Q: How does a nanobody cover a patch of oily, aromatic helix side chains while also satisfying the charges and exposed loop backbone around it? That is the problem at this site on a protein adenylyltransferase from Pseudomonadota.

Target: MGREIRSVDIAKGGTRFCTCGRIDAEAQKIFDALQKDHWLSGLNKERFCEKLAEYYCELNMIHPFREGNGRVQRIFFEHLALSAGYELDWENVSRDEWIQANIDGVNVNYGPMEKIFKRIVRPL

Starting nanobody: QVQLVESGGGLVQPGGSLRLSCAASGFSIRLYLMTWVRQAPGKGPEWIADIILGLARERDDSTKGRFTISRDNAKNTLYLQMTSLKPEDTALYYCTAEGWGSDSEDDEGDYRGPGTQVTVSS

Computed backbone of the complex, before any changes:
Amino acid sequence: MGREIRSVDIAKGGTRFCTCGRIDAEAQKIFDALQKDHWLSGLNKERFCEKLAEYYCELNMIHPFREGNGRVQRIFFEHLALSAGYELDWENVSRDEWIQANIDGVNVNYGPMEKIFKRIVRPL
Amino acid sequence: QVQLVESGGGLVQPGGSLRLSCAASGFSIRLYLMTWVRQAPGKGPEWIADIILGLARERDDSTKGRFTISRDNAKNTLYLQMTSLKPEDTALYYCTAEGWGSDSEDDEGDYRGPGTQVTVSS
Repeated sequence: MGREIRSVDIAKGGTRFCTCGRIDAEAQKIFDALQKDHWLSGLNKERFCEKLAEYYCELNMIHPFREGNGRVQRIFFEHLALSAGYELDWENVSRDEWIQANIDGVNVNYGPMEKIFKRIVRPL
Repeated sequence: QVQLVESGGGLVQPGGSLRLSCAASGFSIRLYLMTWVRQAPGKGPEWIADIILGLARERDDSTKGRFTISRDNAKNTLYLQMTSLKPEDTALYYCTAEGWGSDSEDDEGDYRGPGTQVTVSS
């Protein structure tokens, strides 16, 4: 009964049984930090982009969030931007630039991602 | 086994309200992107609203200001509150769920419910 609820997480490529606390706890720390940062509200564009890049890359370091094609993570950050008074316009981001920015972010170099966000973040 | 089951649809007069529910079992919705989609006969699917980690987004054209997405993690249930319903809102409404590690490339999601029919007619 309880095991069949968890089997779904395995079936779709996420580590949902790795939601058994440790992976959830790592993600929860990042979400708690976002909440303490007021979901990035009240920041000017420059500071918002800096923080957005930091959070994006840090979340992407957690194993189940870096799997797949990253669609859900991009959507989450679209939601975050909207709630903070911004929108993201992905049309001017090439696949190669995006992939490289994510690679650099895994190596704790957030500069390339910040540069992308400075280009695509727009005030509402 | 994984299931999404919608309920709360039905026949309603123009101007009326309905609250749709999407009950999930077999997985926790807490970290999923949860989405409401509708499909009218002869039309393609239409994204209505989505929610992830308590951050909600609703379509801001045809249903602007009339539909609100929410969720209750303790009940593992997604909601769509619909108000000021119009005949053009008549459709099958269904929910989808997509995990962070998904390879899905569009609004199809990892899981989809069978839907609940909403019919707005005099």

A: All structures and binding outcomes here come from computation, and none is measured. Numbering runs sequentially along each chain, without an antibody scheme. Each variant is built on the best design so far, the incumbent, and compared with it.

Q: What do A56S in CDR2 and G99M in CDR3 do? Ala56 only grazes target His79, and Gly99 target Val72.

A: Computed binding goes down. Ser56 stays marginal, while Met99 reaches target Cys20, the binder shifts, and its Asp106 loses a hydrogen bond to target Arg71. Extra bulk at 99 may disturb the loop's seating.

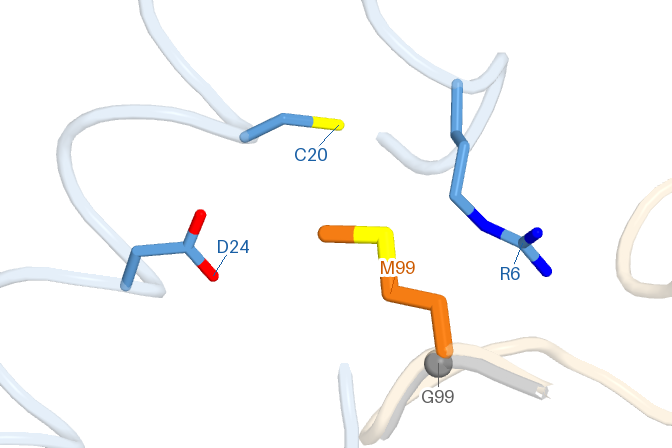
G99M near target Arg6, Cys20 and Asp24, with the old binder overlaid on the new pose, the old side chain gray, the new orange and target residues blue. Here and below, any dashes link polar atoms that lie close in one sampled model; the discussion ignores those that don't recur across predictions.

Q: And D50T with L53Y? Asp50 hydrogen-bonds to target His79, and Leu53 rests against target Phe31 and Phe76.

A: This variant is predicted to bind far worse. No reliable placement emerges, so contacts cannot explain the loss.

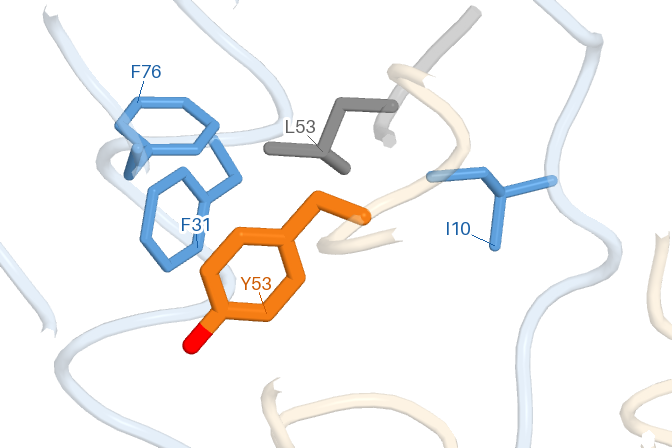
L53Y beside target Ile10, Phe31 and Phe76.

Q: What about L55Q and Y111E? Leu55 nestles among target Trp39, Phe76, His79 and Leu80, while Tyr111 has no lasting partner.

A: Computed binding goes down sharply, and the binder's position is uncertain. A polar amide plausibly suits that oily pocket poorly, though Y111E may contribute.

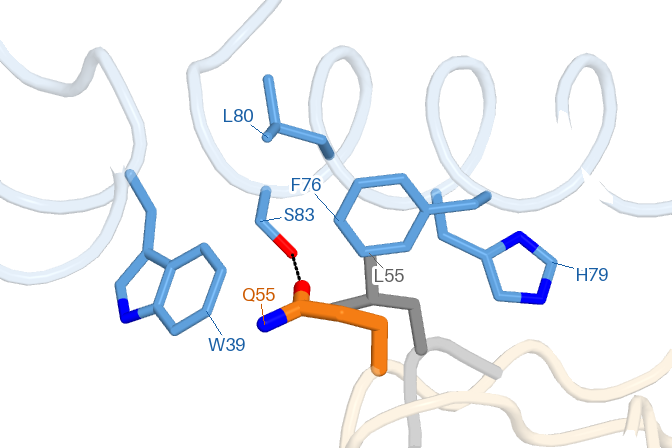
L55Q among target Trp39, Phe76, His79 and Leu80.

Q: Take G26I and W100H. Gly26 in CDR1 brushes target Glu4, and Trp100 contacts target Leu59, Phe65, Val72, Gln73 and Phe76.

A: The pair is predicted to bind much worse. Ile26 finds no steady partner, and His100 keeps only target Leu59 as the binder moves. Its smaller, more polar ring probably underfills the pocket.

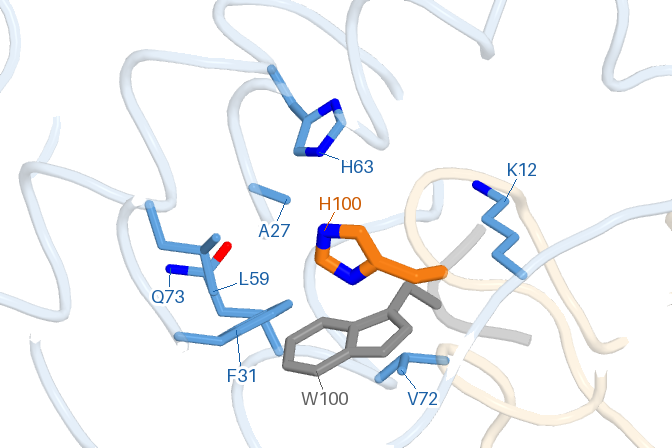
W100H with target Phe31, Leu59, Val72 and Gln73.

Q: How about R30G and S102A? Arg30 hydrogen-bonds to target Gln28, and Ser102 pairs backbones with target Asn69.

A: Computed binding goes down. Gly30 has no stable contact, and in the shifted pose binder residues 102 to 104 lose their hydrogen bonds to Asn69. Removing the long side chain at 30 may matter, but the edits are not separated.

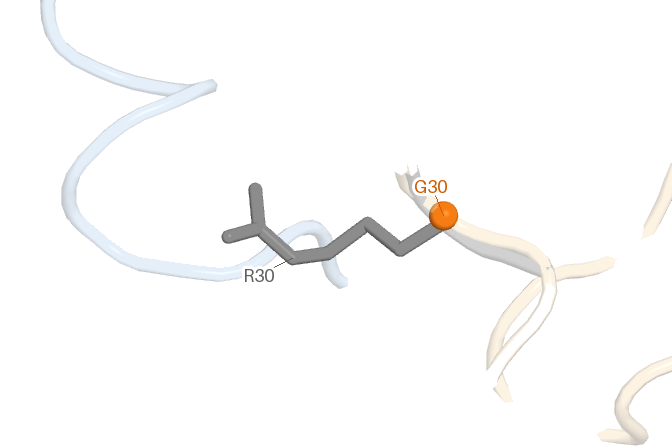
R30G, with the old binder overlaid on the new pose and no target residue near enough to draw.

Q: In CDR1, Leu31 leans on target Phe31, and Tyr32 packs against and hydrogen-bonds to target Arg16. What follows from L31E and Y32S?

A: Computed binding is about unchanged, and the starting design remains the incumbent. The binder resettles, with Glu31 against target Ile23, Ser32 skimming target Cys20, and Asp110 on target Thr19. The new contacts may offset the lost ones.

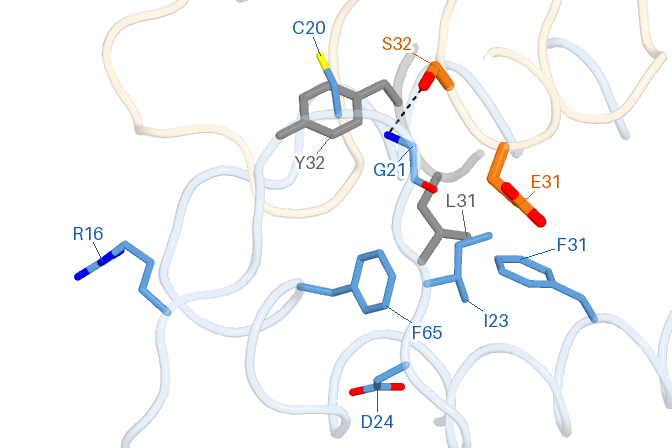
L31E and Y32S near target Arg16, Cys20, Ile23 and Phe31.

Q: What if L53D and L55Y replace both leucines that meet target Phe76 and its aromatic neighbors?

A: The variant is predicted to bind far worse, with no dependable pose to inspect. Burying a carboxylate at 53 would be costly, and tyrosine might crowd the pocket at 55, but both ideas are inference.

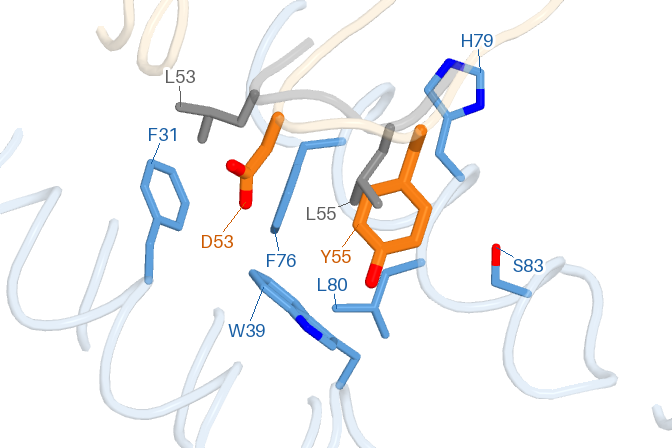
L55Y and L53D with target Phe31, Trp39, Phe76 and His79.

Q: And S102R with D107Q? Ser102 has its backbone bond to target Asn69, and Asp107 a salt bridge to target Arg71.

A: Computed binding holds roughly level, so neither edit is kept. Both new residues merely skim the target, the pose moves, and the salt bridge and Asn69 bonds disappear. Those polar links appear dispensable here.

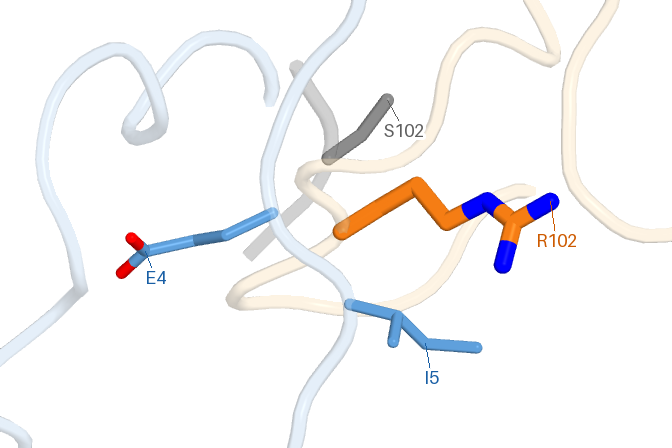
S102R beside target Glu4 and Ile5.

Q: What do L53I and G101Y bring? Leu53 touches target Phe31 and Phe76, while Gly101 hardly reaches target Pro64, Glu67 and Gly68.

A: Computed binding goes up, making this the incumbent. Ile53 keeps both phenylalanines, and Tyr101 lies against target Ile23 and His63, although the pose shifts and Leu55 loses its backbone hydrogen bond to target His79. The ring probably covers surface that glycine leaves bare, but either edit could contribute.

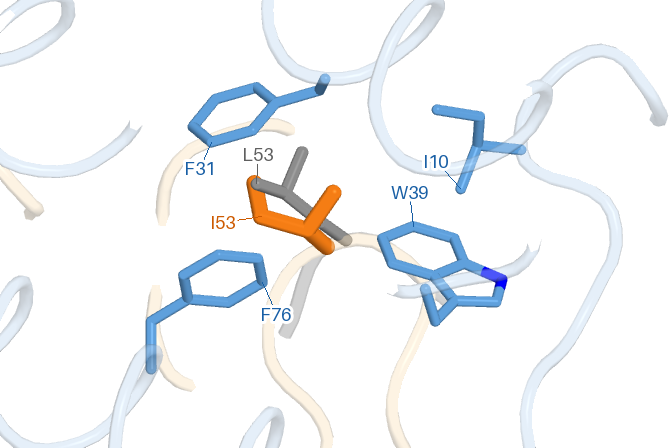
L53I near target Ile10, Phe31, Trp39 and Phe76, with the old binder overlaid on the new pose.

Q: From there, what about G54Y and Y101M? Gly54 now pairs backbones with target Val8, and Tyr101 meets target Ile23 and His63.

A: Computed binding goes down steeply. Tyr54 trades the backbone bond for contact with target Trp39, Met101 meets target Pro64, and Trp100 loses a hydrogen bond to target Gln73. Glycine may be what permits close backbone pairing, and methionine lacks a flat ring face.

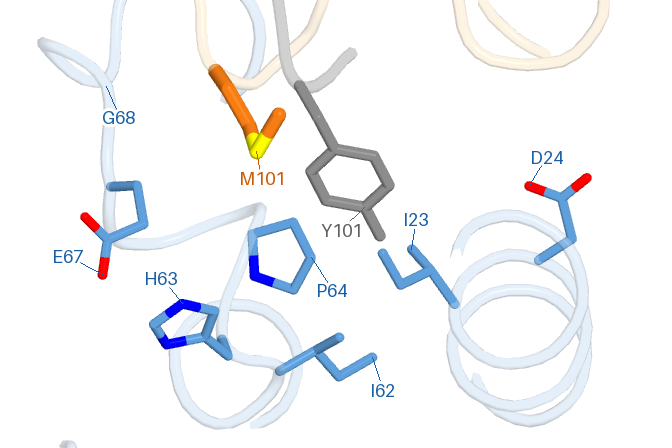
Y101M with target Ile23, His63 and Pro64.

Q: How do D50R and G54D fare, given Asp50's bond to target His79 and Gly54's to target Val8?

A: The variant is predicted to bind worse. Arg50 lies along target Ile75 and His79 but brings positive charge near target Arg71. Asp54 touches target Trp39 and gives up the backbone pairing. Repulsion and the missing glycine could both count.

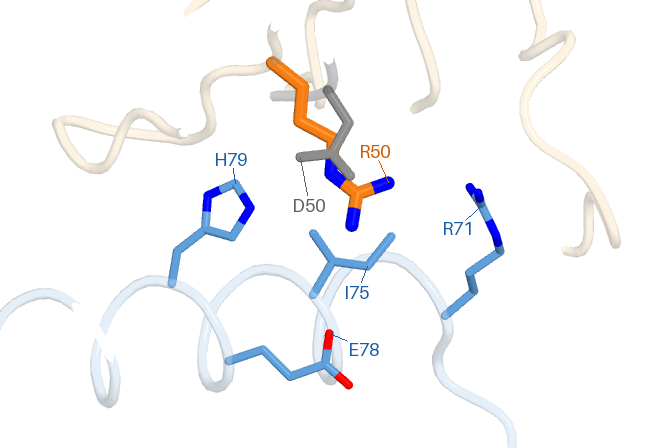
D50R near target Arg71, Ile75, Glu78 and His79.

Q: Consider L55M and G99S. Leu55 now contacts target Ile5 and Ser7 as well as its pocket, and Gly99 still grazes target Val72.

A: Computed binding goes down a long way. Met55 loses target Ile5, Ser7 and Phe76, while Ser99 adds no contact. Leucine's branched shape may matter beyond its oiliness, or even a small side chain at 99 may unsettle CDR3.

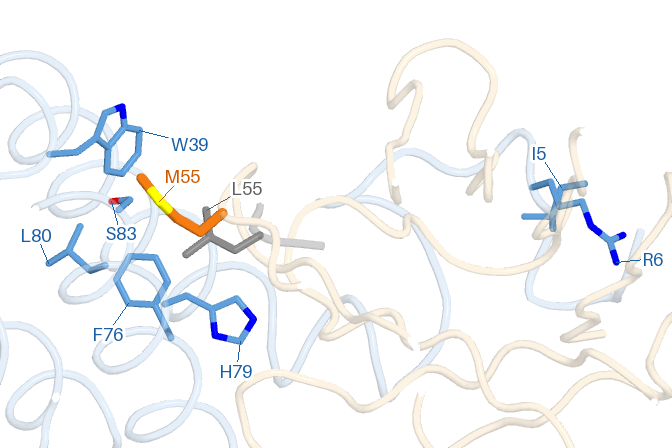
L55M among target Ile5, Trp39, Phe76, His79 and Leu80.

Q: What happens with R30W and Y101F? Arg30 now touches target Phe17 and hydrogen-bonds to target Gln28 and the Asp24 backbone. Tyr101 remains on target Ile23 and His63.

A: This variant is predicted to bind better and becomes the incumbent. Trp30 covers target Asp24 and Phe31, Phe101 settles on target Pro64 and Phe65, and binder Leu31 also gains Phe65. Together, the edits seem to build a more continuous nonpolar patch.

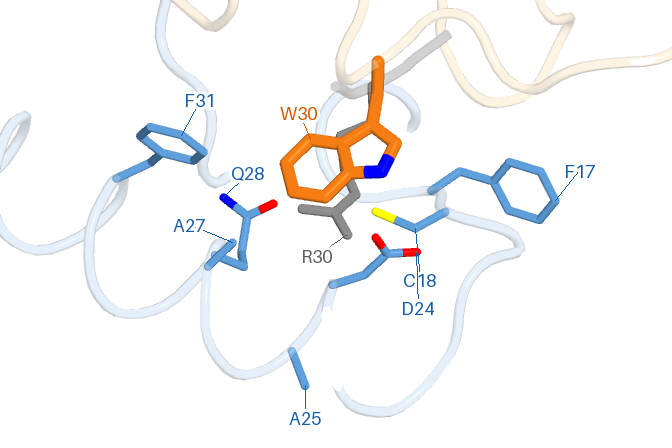
R30W with target Phe17, Asp24, Gln28 and Phe31.

Q: And W30S with F101G, replacing the rings that rest on target Phe31 and Phe65?

A: Computed binding goes down heavily. Ser30 has no steady partner, and Gly101 makes only glancing contacts. As the pose changes, Leu31 leaves target Phe65 and Gly54 unpairs from target Val8. This suggests the rings matter, without telling their shares.

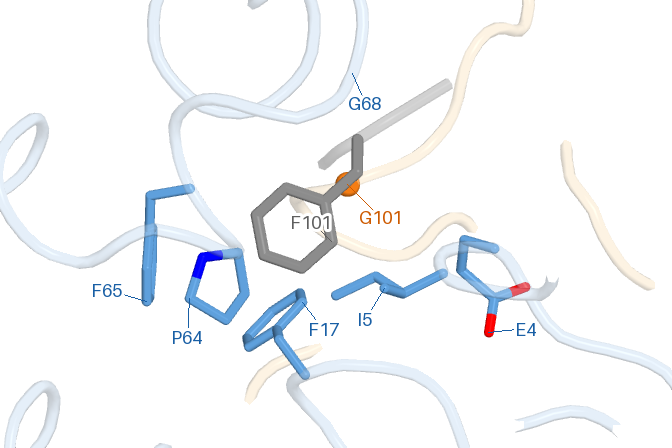
F101G near target Phe17, Pro64, Phe65 and Gly68.

Q: Gly54 and Ala56 pair backbones with target Val8 and Arg6, respectively. What do G54F and A56Y do?

A: The result is predicted to bind much worse. Phe54 touches Val8 and Tyr56 brushes target His79, but both backbone bonds vanish, and Leu55 loses target Ile5 and Ser7. Bulky rings probably hold the target's N-terminal segment away from CDR2.

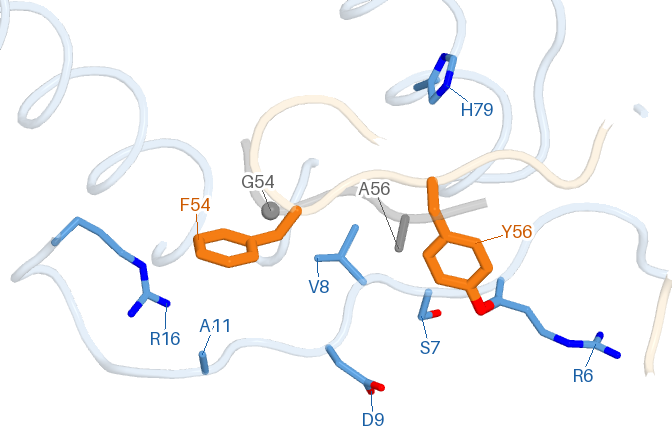
G54F and A56Y beside target Arg6, Ser7, Val8 and His79.

Q: What of G99D and F101P? Gly99 is just within reach of target Val72, and Phe101 sits on target Pro64 and Phe65.

A: Computed binding goes down greatly. Asp99 meets target Arg6 and Pro101 target His63, while Leu31 loses target Phe65. Losing the aromatic ring and restricting the backbone on both sides of Trp100 are plausible causes.

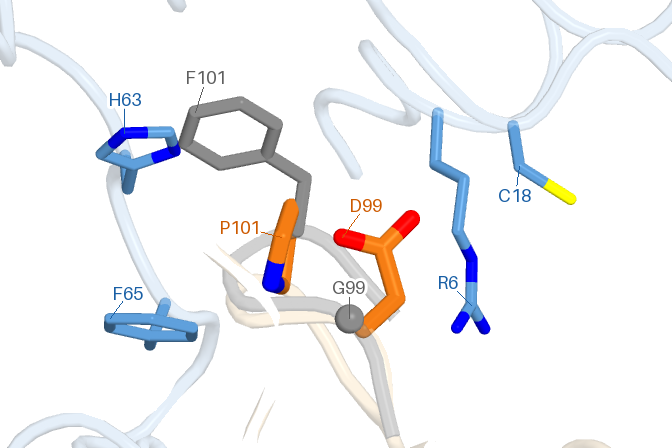
F101P and G99D near target Arg6, His63 and Phe65, with the old binder overlaid on the new pose.

Q: Which design comes out best overall?

A: The incumbent carrying R30W, L53I and G101F, the last by way of tyrosine. It is predicted to bind far better than the start, with a confidently modelled interface.

Final nanobody: QVQLVESGGGLVQPGGSLRLSCAASGFSIWLYLMTWVRQAPGKGPEWIADIIIGLARERDDSTKGRFTISRDNAKNTLYLQMTSLKPEDTALYYCTAEGWFSDSEDDEGDYRGPGTQVTVSS

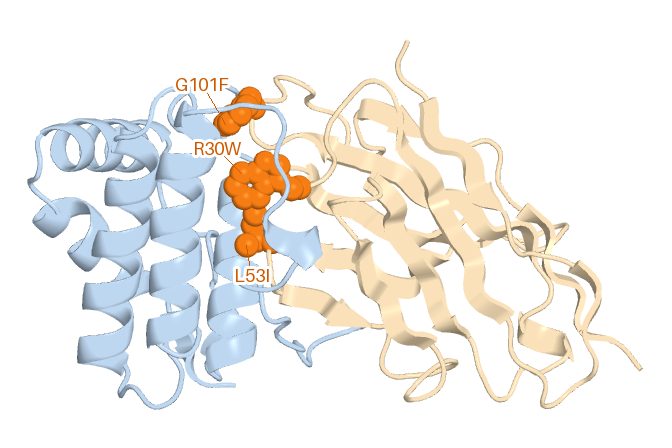
The final complex, with the target pale blue, the binder pale orange and side chains that differ from the start as orange spheres.

Q: So what does this target want from a binder?

A: The predictions favor a broad, closely fitted nonpolar face, though paired edits leave each position's role an inference. Binder Trp100 fills the pocket around target Leu59, Phe65 and Phe76, while branched Ile53 and Leu55 cover the neighboring aromatics. Rings at binder positions 30 and 101 extend that face over target Phe31, Pro64 and Phe65.

They also favor small binder residues where backbones approach or turn: Gly54 and Ala56 along the target's N-terminal segment, and Gly99 in CDR3. Binder Asp50 suits target His79, whereas positions 31, 32, 102 and 107 look more forgiving. The predictions argue against polar replacements in the oily core, bulk at 54 or 99, losing the rings at 30 and 101, and positive charge beside target Arg71.